Mutating a minibinder against VirB7

The target is the bacterial type IV secretion system putative lipoprotein VirB7.

Target sequence: MKKYILALLILVVVSACSNNSWRTASRESAGIAPRPDIDKSAVIEVYAADAYSWRGWFAVHTWIALKTENAAEYTVYEVVGWRVRSGLPALREYKTPTPDRFWYGAEPQKVLSIQGDKAARLIPQITSAISRYPWANEYTIFPGPNSNTFPAWIGLQVPELELKMPFNAIGSGYAD

Starting binder sequence: SFEDFFPEDATIFEKAKMYMKMAEQGKVSRYELAKFMRDNSKAEFTPEEQAEIDDFAGSDEFI

Predicted starting complex, target first:
Amino acid sequence: MKKYILALLILVVVSACSNNSWRTASRESAGIAPRPDIDKSAVIEVYAADAYSWRGWFAVHTWIALKTENAAEYTVYEVVGWRVRSGLPALREYKTPTPDRFWYGAEPQKVLSIQGDKAARLIPQITSAISRYPWANEYTIFPGPNSNTFPAWIGLQVPELELKMPFNAIGSGYAD
Amino acid sequence: SFEDFFPEDATIFEKAKMYMKMAEQGKVSRYELAKFMRDNSKAEFTPEEQAEIDDFAGSDEFI
């Protein structure tokens, strides 16, 4: 009994000991994106990072980063819920040379990476699909639409991407 | 499996509440929870049901 209580407390304490304040959580670049000042090729990347706080135990956050040939920056497209509470679309777009930032303390990993002529050809198809995204103003953690619904839906619109969402990208199935 | 404990007429909302409660207690694995949520991404809930799910899943919207 004490042994199992201690083990449970250790699991809870380890989770609770992580810095759960999003204001101080890392947003540093992980250094895994092709640098625009060095790599002039077109680039398509999809990133996943553990969801913030305790939800990272079972879920990820995903986003799309596009760089056209010779561009100085990536354009990041992602769906985030807090924007809806502020009267803004959940789908946001912003430019950055570092699309591979930590997701509030969680290190990103590449789900998809395409470069060169294939990326240059597919980027217009992706941006066209983004303009048709059905849920740009909606956000629901479960069942969706959420952050993971967005790349999953884009992958369905552009099958040549061969995008495979992580098993814990909850909300991906909302796109079907 | 955990699915075997539900009545045949259990709604997805009733299952979701139990999966979330059991995951909080460590009685359902992270994979089982993620799989249930993935498999039920087409579920439809009333506004009241959705509010209960949102309260558990968290209001932070950092997924």

Every structure and binding outcome here was computed, and none was measured.

D54→N improved predicted binding. In the binder's third helix, both aspartate and asparagine only grazed target T140, and binder E61 lost its salt bridge to target R85. Removing a charge near the interface may have helped, but the contacts don't explain the gain. The mutation was kept.

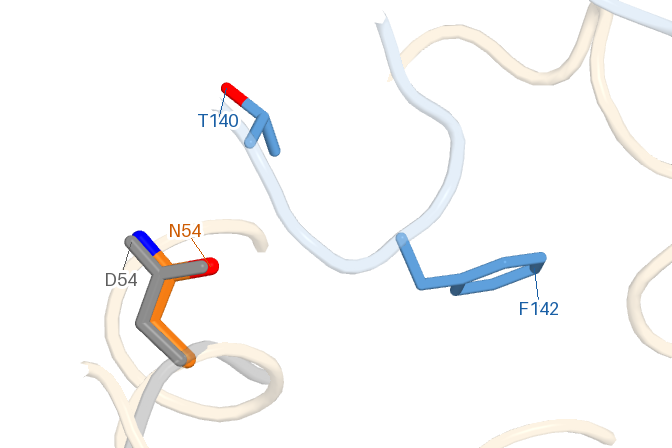
D54→N near target T140 and F142, with the old side chain gray, the new one orange and target residues blue. Dashes in these pictures mark polar contacts in a single prediction; only those that persist from model to model count as bonds in the text.

With G58→N/D60→P/F62→A, the complex was predicted to form less readily, and the model could not place the binder reliably. All three sit in the binder's tail, where G58 had skimmed target R55 and I141, the D60 backbone had hydrogen-bonded to target R85, and F62 had rested against target W22, Y52 and Y104. Pulling a ring out of that aromatic cluster is a plausible cause, though the other two mutations could have restricted the backbone.

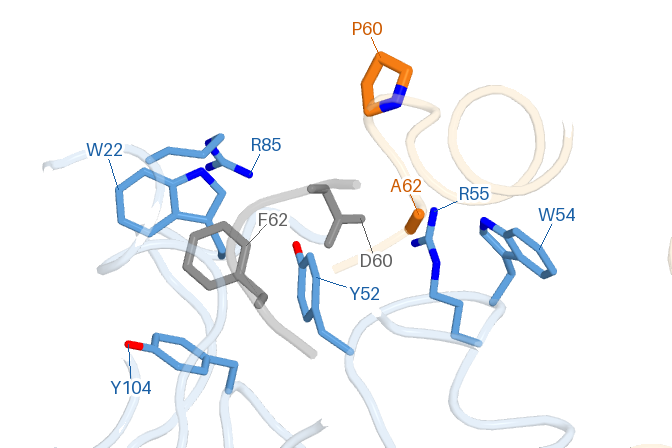
F62→A and D60→P laid onto the earlier design's pose, with target W22, Y52, R85 and Y104.

For I63→F, the predicted interface was about as good as that of the best design so far. The binder's last residue kept touching target A51 but gave up target Y139 and I141, while binder E61 regained its salt bridge to target R85. These changes may have cancelled out, and isoleucine stayed.

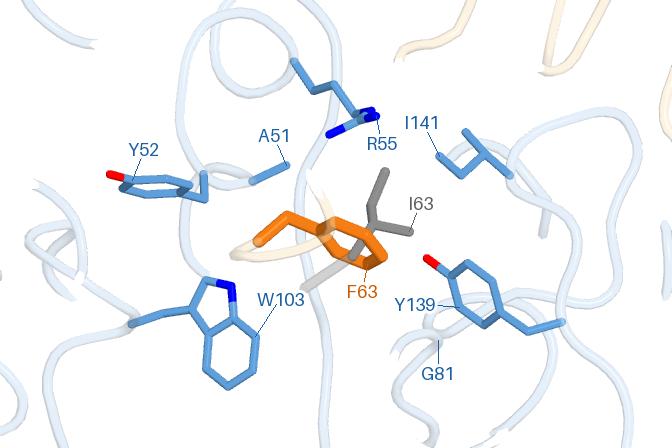
I63→F among target A51, R55, Y139 and I141.

Variant A34→I behaved as an improved binder in the prediction. From the second helix, alanine had touched target F167 and N168, and isoleucine reached target F58 as well, probably filling spare hydrophobic space between the two rings. Neighboring binder L33 also picked up target W57. This became the best design so far.

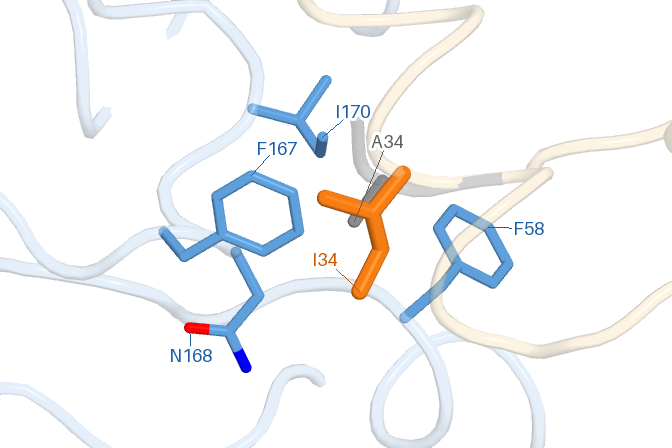
A34→I with target F58, F167, N168 and I170.

Basically, F45→V pushed predicted binding sharply downward. This binder loop residue had covered target F142 and P143, but valine reached only P143, and binder Q50 lost its hydrogen bond to the F142 backbone. Binder I12 gained contact with target F142, apparently a poor substitute for the large ring.

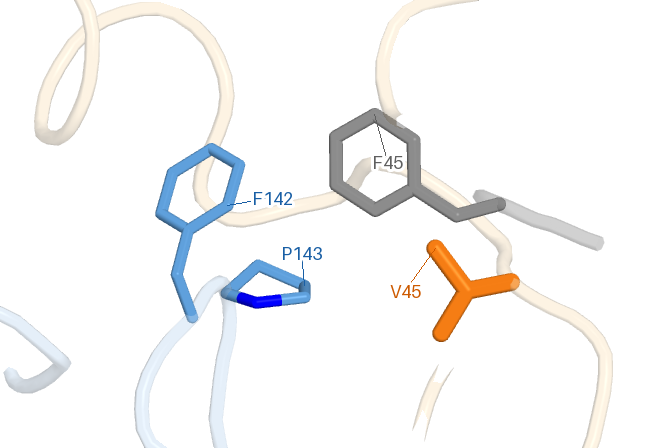
F45→V beside target F142 and P143.

When the binder took on R30→W/S41→V/E61→L, its modelled engagement was impaired. In the second helix, W30 added target F58 but lacked arginine's hydrogen bond to the target W57 backbone, and binder L33 slipped off W57. In the loops, V41 added target P143 and Y174, while L61 lay against target W82 as glutamate had. The extra nonpolar contact didn't pay, though no single mutation can be blamed.

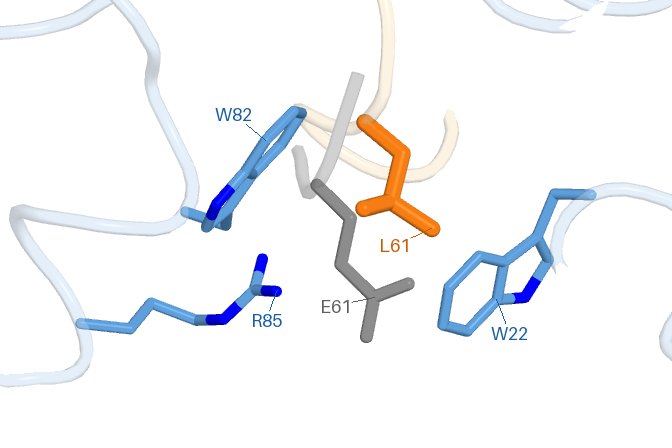
E61→L with target W22, W82 and R85.

A23→E greatly weakened predicted binding. Alanine in the first helix had sat snugly against target W57, whereas glutamate hardly reached it, and binder Q50 lost its packing against target T140. A longer, charged side chain probably suits this aromatic surface poorly.

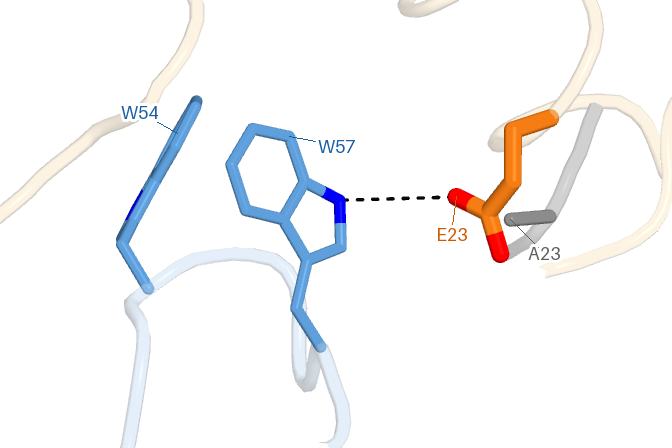
A23→E near target W54 and W57.

After S41→Y, the complex was expected to form less readily. In the loop after the second helix, tyrosine kept serine's contact with target G173 and added Y174. Despite some gains elsewhere, binder K42 and Q50 lost their hydrogen bonds to the target backbone at Y174 and F142, respectively, suggesting that the bulk disturbed the fit.

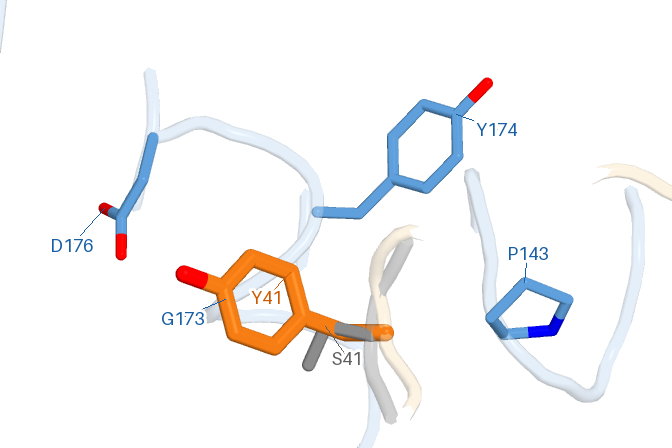
S41→Y with target P143, G173, Y174 and D176.

The computed interface for M37→V was worse than that of the best design so far. Methionine had stretched from the second helix to target F58, F142 and I170, and valine lost F58. It is shorter and less comfortable in a helix, so being hydrophobic was apparently not enough.

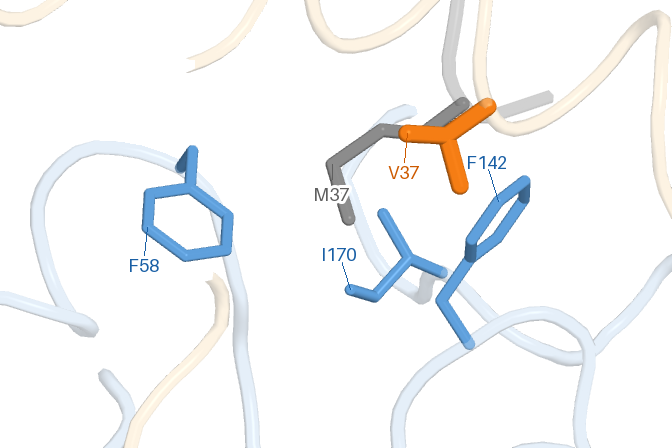
M37→V among target F58, F142 and I170.

Variant L33→I/F56→L/I63→F behaved as a much improved binder in the model. In the second helix, I33 kept target F58 and released W57, and in the third, L56 largely withdrew from target W54. The terminal F63 traded target A51 and Y139 for A59 and N146, kept R55 and I141, and moved its backbone hydrogen bond from target Y139 to H61. Binder A23 also gained target F58.

It is tempting to credit the terminal ring, but I63→F alone had been neutral on an earlier design, so the gain can only be assigned to the set. All three were carried forward.

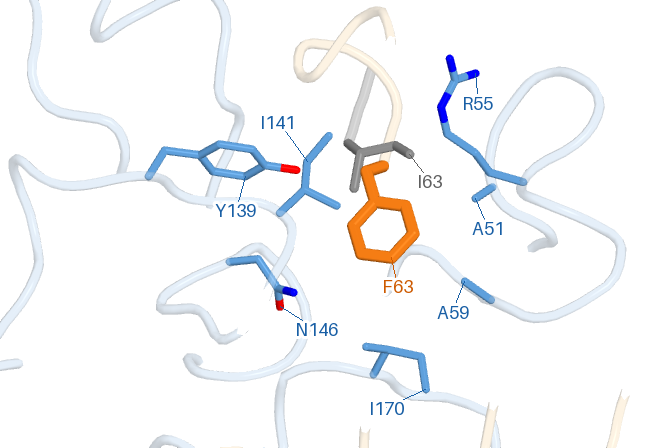
I63→F with target A51, R55, A59, Y139, I141 and N146.

S41→Y, now on this new background, pushed predicted binding downward. Tyrosine touched only target G173, as serine had, and binder K42 again lost its hydrogen bond to target Y174. The repeat suggests that a big residue here unsettles its neighbor.

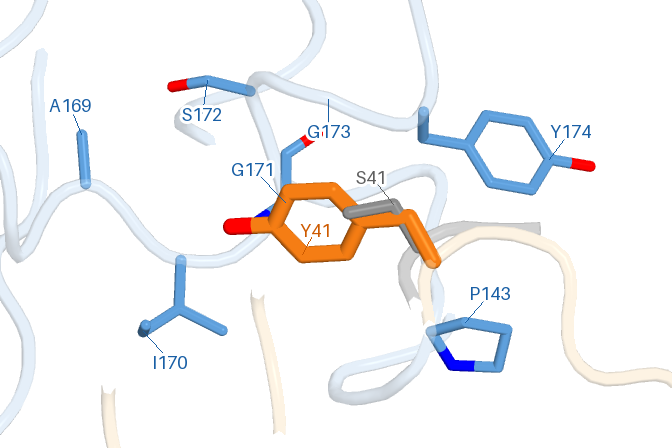
S41→Y beside target P143 and the stretch from A169 to Y174.

Once the binder took on M37→R/S41→V/F63→Y, its predicted engagement was severely impaired. No trustworthy pose emerged, so the new contacts are unknown. Arginine put a charge where methionine had met target F58, F142 and I170, which seems costly. However, the branched valine by target G173 or the added hydroxyl near target A59 and I141 could also have contributed.

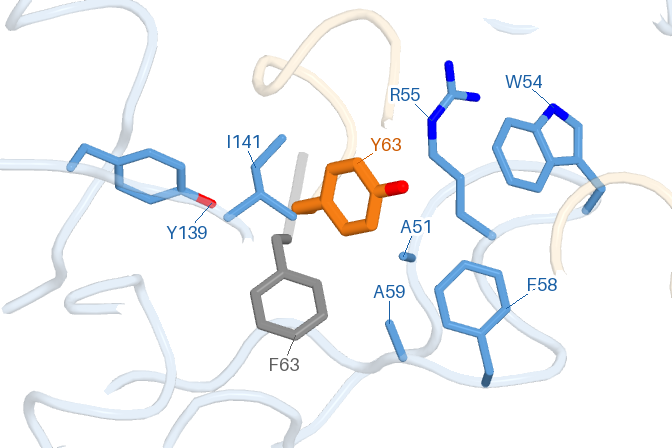
F63→Y with target R55, F58, A59 and I141.

E24→R had no clear effect on predicted binding. Both side chains leaned from the first helix onto target W54, probably through their aliphatic stems, which would make the charge unimportant. Binder E61 gained a salt bridge to target R55, while binder F63 lost its hydrogen bond to target H61. Glutamate was retained.

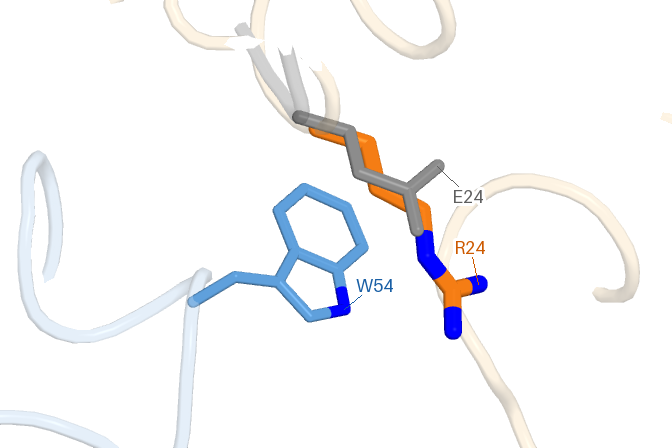
E24→R beside target W54.

With E24→L/K42→W/D60→Y, the complex was predicted to form far less readily. Binder L24 still met target W54, and Y60 settled against target R85, which aspartate had only brushed. Binder K42 had touched target Y174 and D176 and hydrogen-bonded to the Y174 backbone, whereas tryptophan found no lasting partner. Binder Q50 also lost its bond to target F142, although binder N54 gained bonds to target Y139 and I141. Losing the lysine is a reasonable suspect, but it was not tested alone.

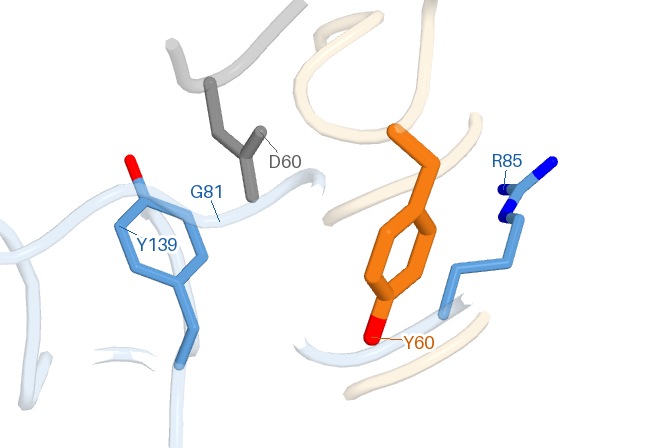
D60→Y near target G81, R85 and Y139, with the old binder laid onto the new pose.

For S41→L, the modelled interface was worse than that of the best design so far. Like serine, leucine reached only target G173, and the hydrogen bonds from binder K42 to target Y174 and from binder F63 to target H61 disappeared. The trouble at this position therefore seems to be size more than aromaticity.

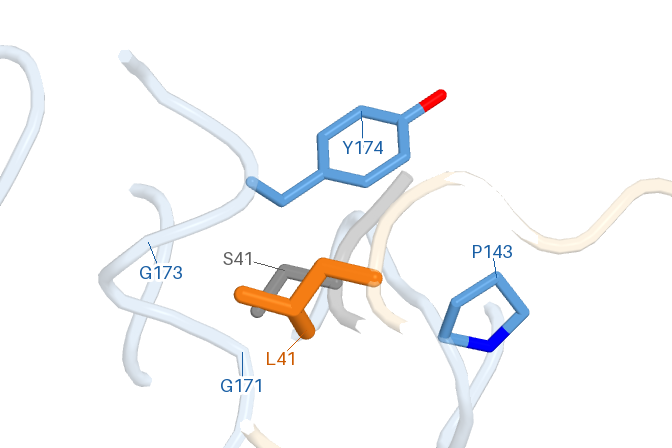
S41→L with target P143, G171, G173 and Y174.

Variant I34→L behaved as a compromised binder in the prediction. Leucine kept target F58, F167 and N168 but missed I170, and binder F63 shifted from target A59, H61 and I141 toward W82 and W103. Since the two side chains are the same size, the position of the branch probably mattered.

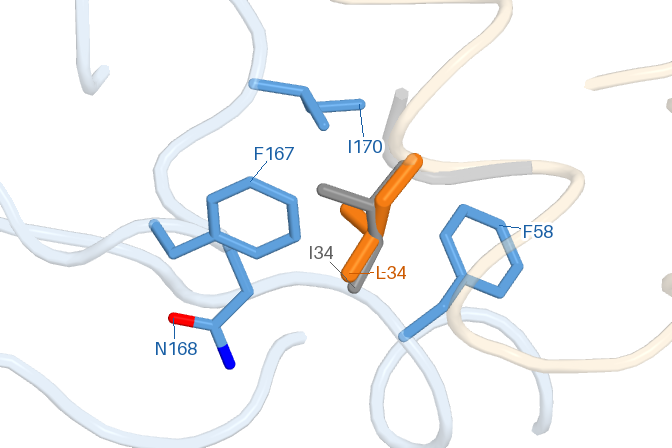
I34→L among target F58, F167, N168 and I170.

Basically, I33→F/N54→E/F63→I pushed computed binding downward. Binder F33 added target W57, and E54 went from asparagine's glancing contact to packing against target T140 and I141, with hydrogen bonds to the I141 and F142 backbone. Meanwhile, binder position 63 lost target A59 and N146, and binder A23 lost target F58. Those losses may have outweighed the new bonds, but the three effects can't be separated.

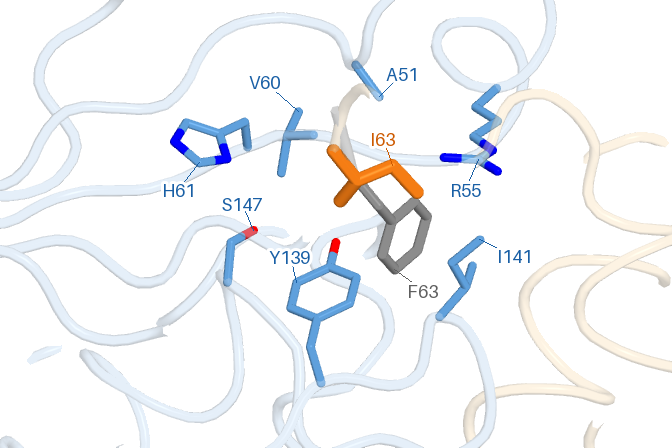
F63→I with target R55, V60, H61 and I141.

When the binder took on L56→K, its predicted engagement was impaired. Neither residue did more than brush target W54, and binder F62 lost contact with target W82. A positive charge may be unwelcome here, but the local contacts offer no clear explanation.

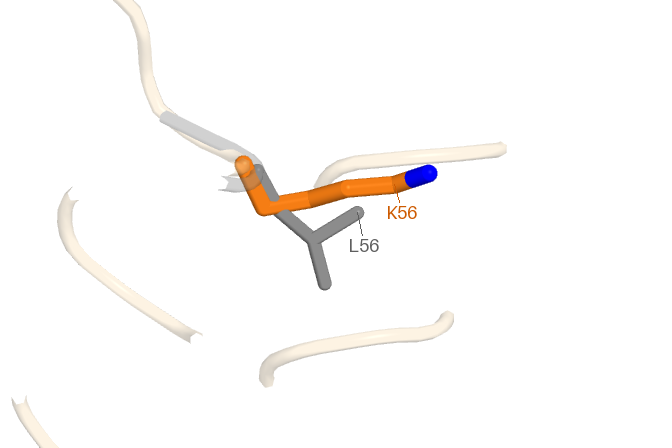
L56→K, with no target residue close enough to be drawn.

S41→Y/I53→F/F62→W weakened predicted binding. Binder Y41 spread from target G173 onto F142, I170, G171 and Y174, and F53 in the third helix pressed against target I141 and F142, where isoleucine had made little contact. Binder W62 kept the same aromatic partners but lost the backbone hydrogen bond to target W103. Binder F36 and F45 came off target F142 and P143, respectively, and K42 once more lost its bond to target Y174. The larger rings seem to have gained contacts by displacing existing ones.

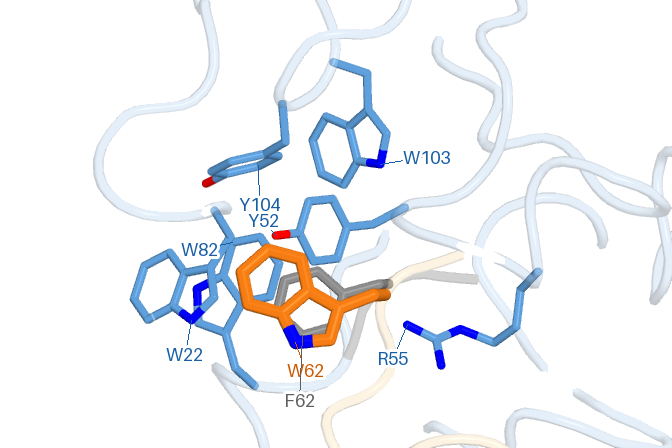
F62→W among target W22, Y52, W82, W103 and Y104.

The best design overall carried L33→I/A34→I/D54→N/F56→L/I63→F. It had a confidently modelled interface and was predicted to bind far better than the starting design.

Final sequence: SFEDFFPEDATIFEKAKMYMKMAEQGKVSRYEIIKFMRDNSKAEFTPEEQAEINDLAGSDEFF

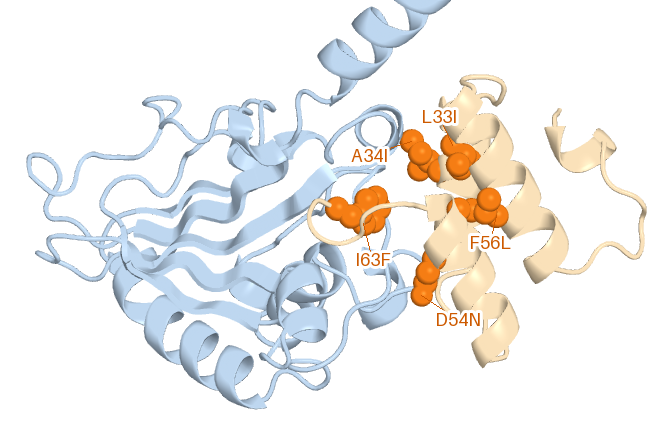
The whole final complex, with the target pale blue, the binder pale orange and side chains that differ from the start as orange spheres.

For this target, the predictions favor a closely fitted hydrophobic face over target F58, F142, F167 and I170. On the binder, that means isoleucine at 34 over alanine or leucine, the reach of methionine at 37, and a phenylalanine ring at 45 against target F142 and P143. In the tail, they favor F62 in the cluster of target W22, Y52, W82 and Y104, and F63 in company with I33 and L56, although that support comes from combined mutations. Asparagine is preferred to aspartate at 54, while 24 accepts either glutamate or arginine.

The predictions also favor a small serine at binder position 41 and preserving the hydrogen bonds from binder R30, K42 and Q50 to the target backbone at W57, Y174 and F142. They argue against glutamate at 23, lysine at 56, shrinking 37 or 45 to valine, and adding bulk that wins new contacts at the expense of those backbone bonds.